Client: What about the glutamate that sits on a strand of this site, right beside a loop aspartate? The target is a lipocalin-like domain-containing protein from an unclassified Geobacter, and the binder is a nanobody.

Target sequence: MKRSLCLITIFMLIAIGCSKPETRLIGKWKSPTVQGFVAEFNKDNTGFTSTVVPGHAGKIAAEMNKLPFKWTISKDGKIKINEDKAEYFGKLAGNTLELEVNGATVVLEKAK

Starting nanobody: EVQLVESGGGLVQAGGSLRLSCVASGISLDNFFKAWYRQPPGNERDWVATIKRDRTASADSVKGRFTVSRDNAKNTLYLQMNSLEPEDTATYYCWDRRSLIWGQGTLVTVSS

A model of the two together, with the target as the first chain:
Amino acid sequence: MKRSLCLITIFMLIAIGCSKPETRLIGKWKSPTVQGFVAEFNKDNTGFTSTVVPGHAGKIAAEMNKLPFKWTISKDGKIKINEDKAEYFGKLAGNTLELEVNGATVVLEKAK
Amino acid sequence: EVQLVESGGGLVQAGGSLRLSCVASGISLDNFFKAWYRQPPGNERDWVATIKRDRTASADSVKGRFTVSRDNAKNTLYLQMNSLEPEDTATYYCWDRRSLIWGQGTLVTVSS
Repeated sequence: MKRSLCLITIFMLIAIGCSKPETRLIGKWKSPTVQGFVAEFNKDNTGFTSTVVPGHAGKIAAEMNKLPFKWTISKDGKIKINEDKAEYFGKLAGNTLELEVNGATVVLEKAK
Repeated sequence: EVQLVESGGGLVQAGGSLRLSCVASGISLDNFFKAWYRQPPGNERDWVATIKRDRTASADSVKGRFTVSRDNAKNTLYLQMNSLEPEDTATYYCWDRRSLIWGQGTLVTVSS
């Protein structure tokens, strides 16, 4: 009885309090300052950034604005992004993603 | 200090041409994603044209009139603007995806 109750309690607390940082990162993020700029993080540790603009024509233009990357994330939410031999670092902070590039911080917000 | 500096803007009559330059300092431009954006008075910043390696793309509103190019030896991105129309009036910005840096902008005014 004690062991069964402890296991259920521990499992519930682990399940509630231990969502992985990668689960929070996976999905679409948008820039609040650059119209149509988005970043998408995929389950397979790939992703891309793109620029989505009104009236933007053609599949070729959309493809040209789509830039692939690979990523990893540590337990503490520290992110490493590799994009065409460049490295970027960042972190999750609640509903925001902070990227550090060339001494500047770029902030993205989770899209729905 | 890392900067992108736009120049070549000014007042021009409809039907005229301008060549904008964007000179990078503190970094070397490469073949990675570079773009021109423009912000019409009272509006959001809109995508104009992109160059990545040897491929280019442009917005429908400027296709056939504007050409983006790059000279890595001169560390410069260009926008050739032909057959200018009053609706092309805007502040033009260059943007470098690798460094995530914007220029300060150069104003283009097209009079009727």

Consultant: That is target Glu83, which forms an acidic patch with Asp84. The site also offers nonpolar side chains, including Phe37, Leu67, Val101 and Val106. Numbering runs sequentially along each chain, without an antibody scheme. Every structure and effect on binding here comes from computation rather than experiment. Each trial modifies the reference, the best design so far.

Client: In the nanobody's CDR3, Leu100 rests against target Val101 and Val106. How does Leu100Val change affinity?

Consultant: It is predicted to lower it, so the starting design remains the reference. The variant has no reliable pose, but valine may be too short to reach those hydrophobic partners.

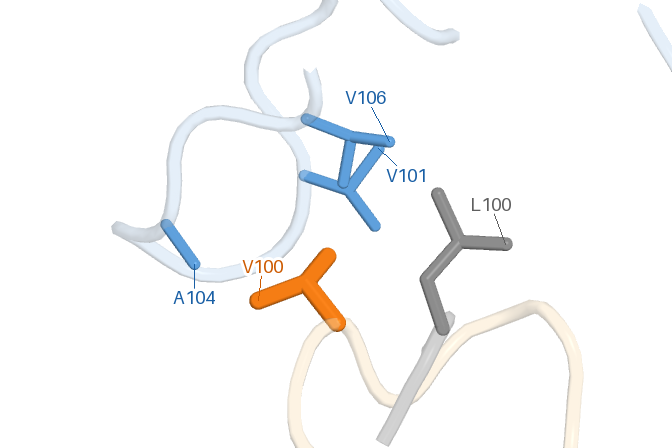
Leu100Val laid onto the earlier pose near target Val101, Ala104 and Val106, with the old side chain gray, the new one orange and target residues blue. Here and below, any dashes link polar atoms that lie close in one sampled model; only those that persist from model to model count as bonds in the text.

Client: Phe32, in CDR1, lies against target Leu67, Glu83 and Asp84. Does Phe32Met improve complementarity?

Consultant: No, predicted binding is about the same, and we keep phenylalanine. Methionine's placement is uncertain, though it may offer similar nonpolar bulk.

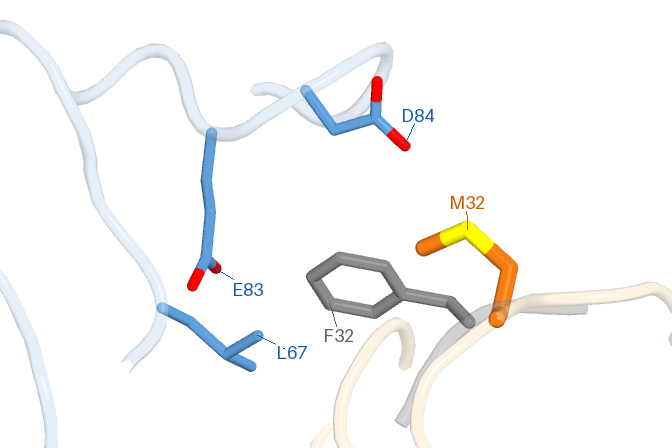
Phe32Met with target Leu67, Glu83 and Asp84.

Client: Lys52, in CDR2, touches target Leu67. What's the verdict on Lys52Trp?

Consultant: Neutral in the prediction, so lysine stays. No dependable pose emerges. Tolerating such a different side chain suggests this position contributes little.

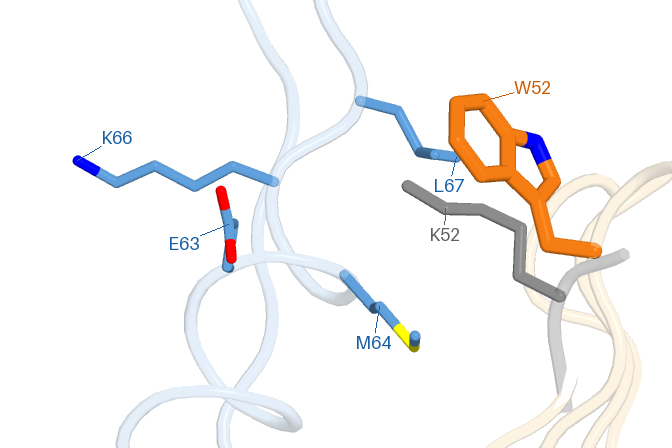
Lys52Trp with target Glu63, Met64, Lys66 and Leu67.

Client: Arg53, in CDR2, forms a salt bridge with target Asp84. Arg97, in CDR3, bridges to Glu83, hydrogen-bonds to Thr49 and touches Leu67. Is Arg53His/Arg97Thr expected to enhance or reduce affinity?

Consultant: It is expected to do neither, and the reference stands. Without a trustworthy pose, I can't explain why giving up those charges costs so little.

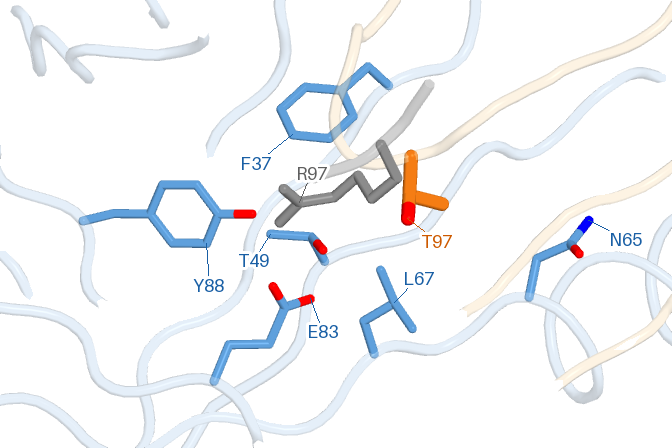
Arg97Thr with target Phe37, Thr49, Leu67 and Glu83.

Client: Phe33, in CDR1, contacts target Asn65 and Leu67. Arg98, in CDR3, pairs with Asp84, touches Ala86 and makes a backbone hydrogen bond to Tyr88. How does Phe33Pro/Arg98Leu change affinity?

Consultant: It is predicted to change little and isn't kept. The pose shifts: proline retains Leu67, and leucine meets Val101. Binder Arg97 loses its salt bridge, while Tyr37 and Trp95 find new contacts, so gains may offset losses.

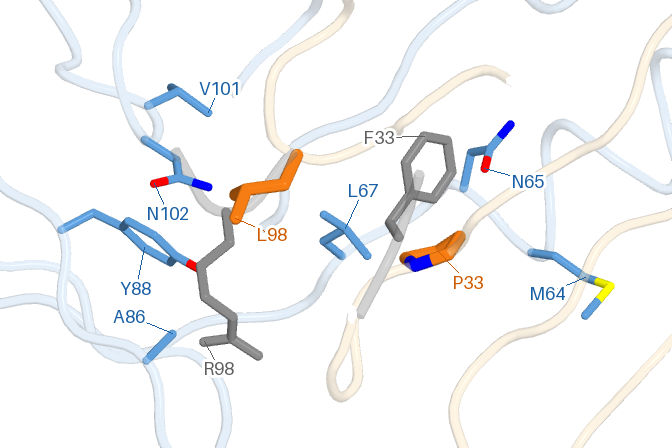
Phe33Pro/Arg98Leu with target Asn65, Leu67, Ala86, Tyr88 and Val101.

Client: Does Phe32Asn improve complementarity where the ring meets target Leu67 and the acidic patch?

Consultant: No, computed binding is essentially unchanged, as is the reference. Asparagine makes no lasting contact, while binder Trp47 picks up target Ala57. The phenylalanine's packing may be worth little.

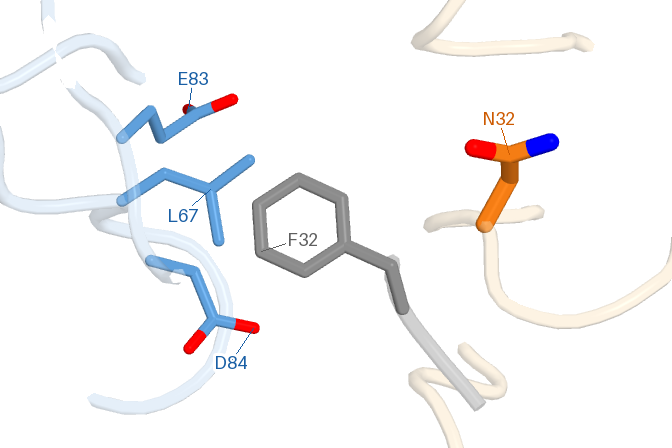
Phe32Asn with target Leu67, Glu83 and Asp84.

Client: Phe32 and Lys52 both touch target Leu67. What's the verdict on Phe32Asn/Lys52Arg?

Consultant: Predicted to be neutral, so neither is adopted. The pose is unresolved, but arginine preserves the charge and seems to add nothing to Phe32Asn alone.

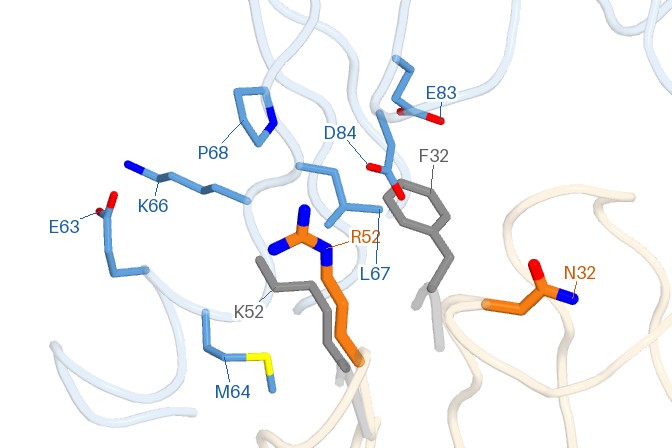
Phe32Asn/Lys52Arg with target Met64, Leu67, Glu83 and Asp84.

Client: Arg97 reaches target Thr49, Leu67 and Glu83. Is Arg97Gly expected to enhance or reduce affinity?

Consultant: It is expected to reduce it, so arginine stays. No firm pose is available. Threonine was tolerated here alongside Arg53His, so lost charge may not be the whole explanation. Glycine also leaves a gap and could loosen CDR3.

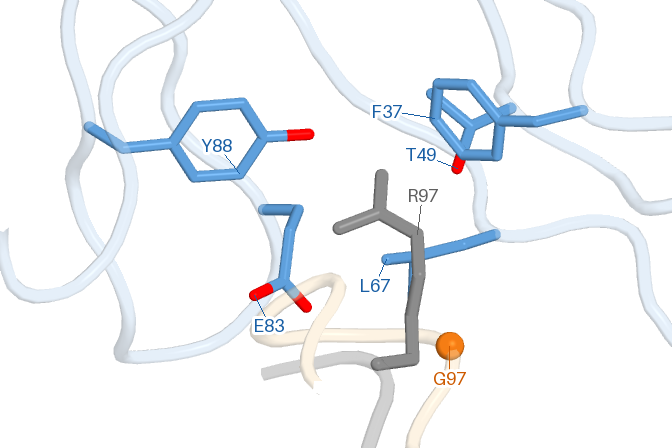
Arg97Gly with target Phe37, Thr49, Leu67 and Glu83.

Client: How does Phe32Tyr change affinity, given that ring's contacts with target Leu67, Glu83 and Asp84?

Consultant: It is predicted to raise it greatly, and this becomes the reference. Tyrosine lies against both acidic residues and hydrogen-bonds to Glu83. Binder Asp46 also gains a hydrogen bond to target His56, while Arg97 loses Thr49. The ring probably holds its hydroxyl where the carboxylate can accept a bond, which methionine cannot offer and asparagine may be too short to make.

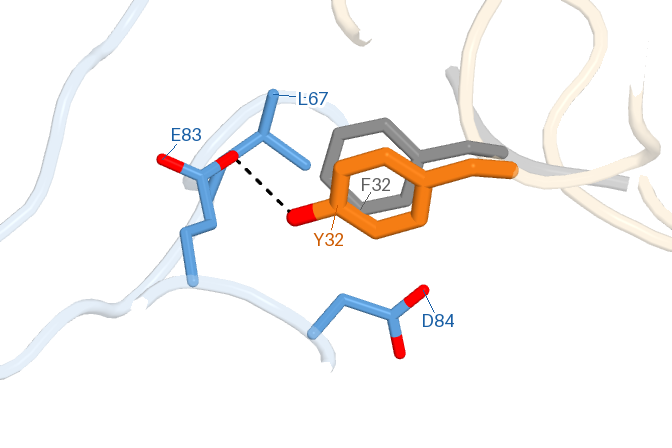
Phe32Tyr with target Leu67, Glu83 and Asp84.

Client: Arg55, in CDR2, touches target Met64, and Arg97 now contacts Leu67 and Glu83. Does Arg55Glu/Arg97Lys improve complementarity?

Consultant: No, predicted binding is much worse, and both are dropped. There is no credible pose, and this trial can't separate the charge reversal from the shorter basic side chain.

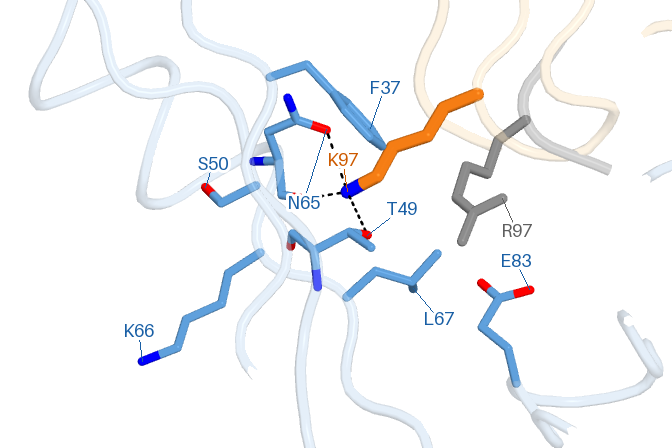
Arg97Lys with target Thr49, Leu67 and Glu83.

Client: Tyr32 bonds to target Glu83, and Leu100 sits against Val101 and Val106. What's the verdict on Tyr32Arg/Leu100Ala?

Consultant: Strongly unfavourable in the prediction, so we keep the reference. The binder can't be placed reliably. Losing the phenol and shrinking the leucine could each contribute, despite arginine's suitable charge.

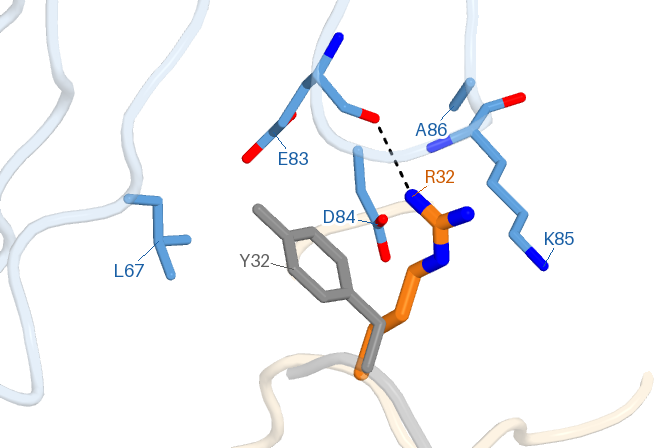
Tyr32Arg with target Leu67, Glu83 and Asp84.

Client: Thr56, in CDR2, only grazes target Met64, while Tyr32 lies on the acidic patch. Is Tyr32His/Thr56Glu expected to enhance or reduce affinity?

Consultant: It is expected to reduce it sharply and is set aside. The geometry is uncertain. Histidine may fall short of Glu83, but the added glutamate could also be responsible.

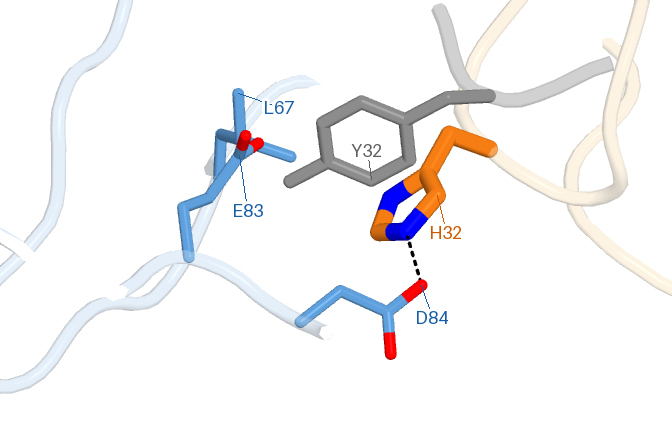
Tyr32His with target Leu67, Glu83 and Asp84.

Client: Arg97 touches target Leu67 and pairs with Glu83. How does Arg97Lys alone change affinity?

Consultant: It is predicted to lower it greatly, so the reference holds. No convincing pose results. Positive charge apparently isn't enough in this setting, and this substitution could account for the drop with Arg55Glu/Arg97Lys.

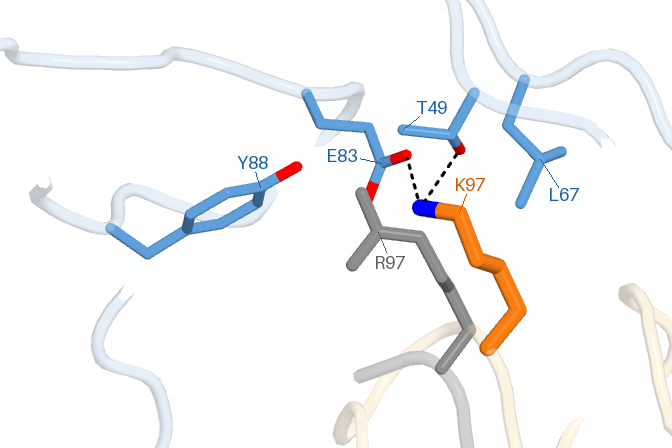
Arg97Lys with target Thr49, Leu67, Glu83 and Tyr88.

Client: Does Leu100Met improve on leucine's fit against target Val101 and Val106?

Consultant: No, modelled binding is about level, and leucine stays. Methionine keeps both valines and also reaches Phe37. Together with Leu100Val, this suggests that a sufficiently long hydrophobic side chain matters more than its exact shape.

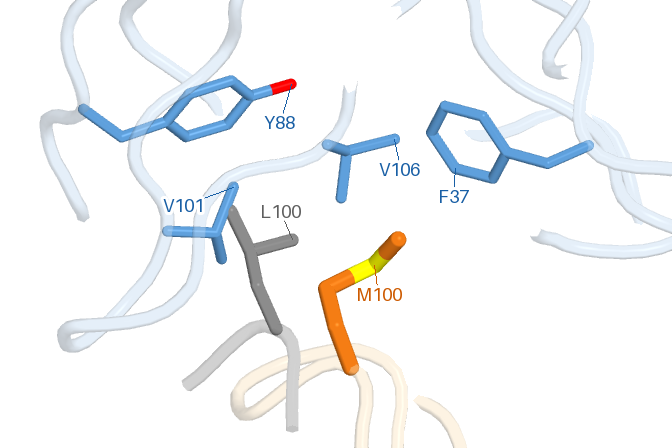
Leu100Met with target Phe37, Val101 and Val106.

Client: Ser99, in CDR3, brushes target Val101 and Ala104, while Arg97 holds Leu67 and Glu83. What's the verdict on Arg97Lys/Ser99Asn?

Consultant: Highly favourable in the prediction, making it the new reference, with Tyr32 retained. The pose shifts. Asn99 hydrogen-bonds to target Asn102, and Lys97 keeps Leu67 and the Glu83 salt bridge while touching Phe37 and bonding to Thr49. Binder Tyr37 and Arg45 gain target Val53, although Asp46 loses its bond to His56.

Since lysine alone fares badly, asparagine makes the difference in this background, perhaps by anchoring the loop where lysine fits. Ser99Asn isn't tried alone, so whether it needs the lysine is unknown.

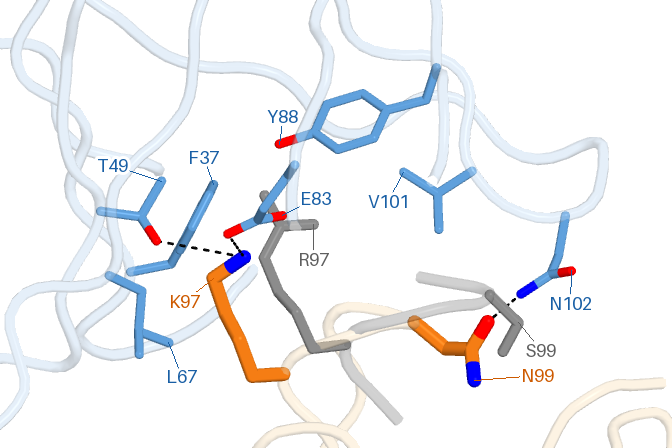
Arg97Lys/Ser99Asn with target Phe37, Thr49, Leu67, Glu83 and Asn102.

Client: Here Tyr32 touches target Leu67 and Asp84 and bonds to Glu83. Arg98 bridges to Asp84 and bonds to the Glu83 backbone. Is Tyr32Pro/Arg98Gly expected to enhance or reduce affinity?

Consultant: It is expected to reduce it severely, and neither is kept. Proline touches only Asp84, and glycine merely skims Tyr88 and Val101. New CDR2 contacts with target Met64 and Asn65 apparently can't make up for the weakened hold on the acidic patch, though I can't apportion the loss.

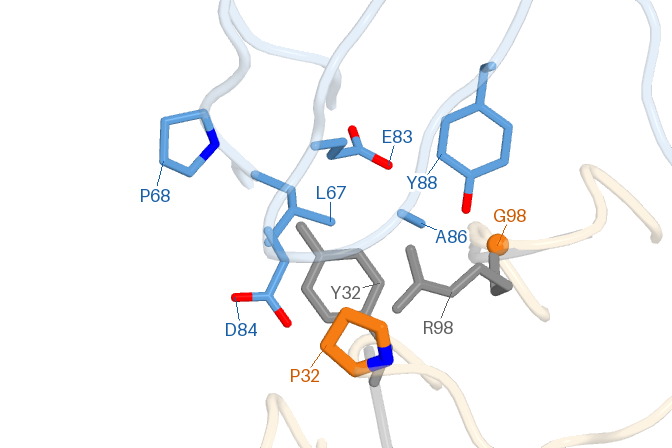
Tyr32Pro/Arg98Gly with target Leu67, Glu83, Asp84 and Tyr88.

Client: How does Arg98Ile change affinity, given arginine's bonds to target Asp84 and the Glu83 backbone?

Consultant: It is predicted to lower it greatly, so arginine stays. Isoleucine makes only glancing contacts with Leu67, Tyr88 and Val101, and binder Tyr32 loses its bond to Glu83. Arginine probably helps organize this corner. Leucine was tolerated earlier, alongside Phe33Pro, so the need may be specific to this pose.

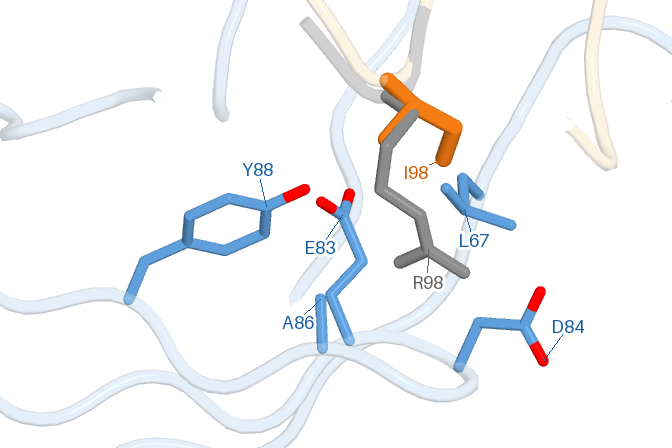
Arg98Ile with target Leu67, Glu83, Asp84 and Tyr88.

Client: Tyr32 spans target Leu67, Glu83 and Asp84. Does Tyr32Thr improve complementarity?

Consultant: No, predicted binding worsens, and tyrosine stays. Threonine scarcely reaches Asp84. Binder Lys97 and Arg98 both lose their links to Glu83, with the lysine finding backbone partners instead. A hydroxyl seems to need the ring's reach to be useful here.

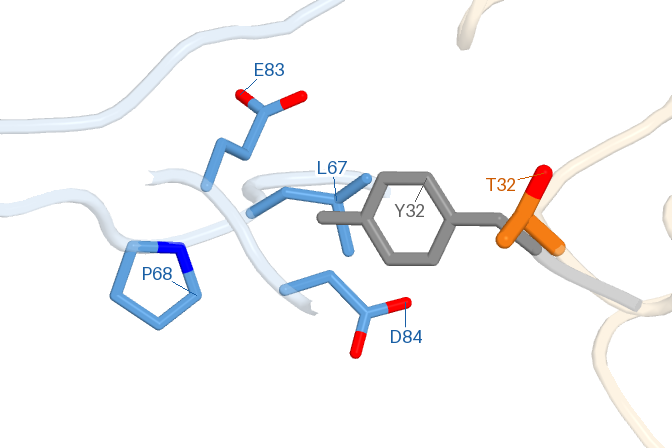
Tyr32Thr with target Leu67, Glu83 and Asp84.

Client: Tyr32 and Arg98 both engage target Glu83 and Asp84. What's the verdict on Tyr32Asp/Arg98Gly?

Consultant: Very unfavourable in the prediction, leaving the reference in place. Aspartate sits close to the like charge of Asp84, and glycine offers only a backbone bond to Tyr88. Repulsion and the lost salt bridge probably both contribute.

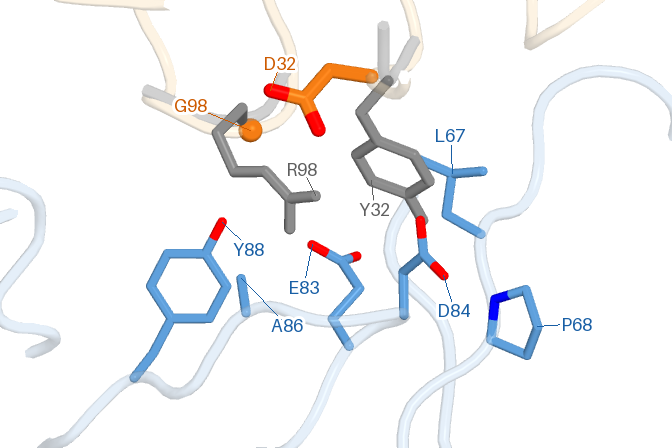
Tyr32Asp/Arg98Gly with target Leu67, Glu83, Asp84 and Tyr88.

Client: Which design comes out best overall?

Consultant: The one carrying Phe32Tyr/Arg97Lys/Ser99Asn. It is predicted to bind far better than the start, with a confidently modelled interface.

Final nanobody: EVQLVESGGGLVQAGGSLRLSCVASGISLDNYFKAWYRQPPGNERDWVATIKRDRTASADSVKGRFTVSRDNAKNTLYLQMNSLEPEDTATYYCWDKRNLIWGQGTLVTVSS

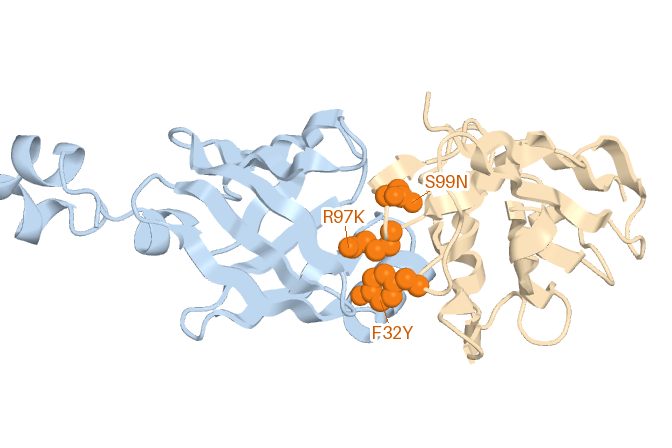
The whole final complex, with the target pale blue, the binder pale orange and side chains that differ from the start as orange spheres.

Client: So what does this target want from a binder?

Consultant: The predictions favour surrounding target Glu83 and Asp84 with hydrogen-bond donors and positive charge: tyrosine at binder position 32, arginine at 98, and lysine at 97 provided Asn99 is there to meet target Asn102. Position 100 suits leucine or methionine against target Phe37, Val101 and Val106.

Binder Arg53 also pairs with Asp84, and Phe33 covers Leu67, though neither is varied alone. The framework supplies further contacts untested by substitution: Tyr37 and residues 44 to 47 lie along the target from Thr51 to Met64, while Trp102 joins CDR3's Trp95 at Thr51.

In the final pose, the predictions argue against short or acidic side chains at 32 and against losing the arginine at 98. Earlier trials also disfavour shortening 100, glycine at 97, and lysine at 97 without its asparagine partner.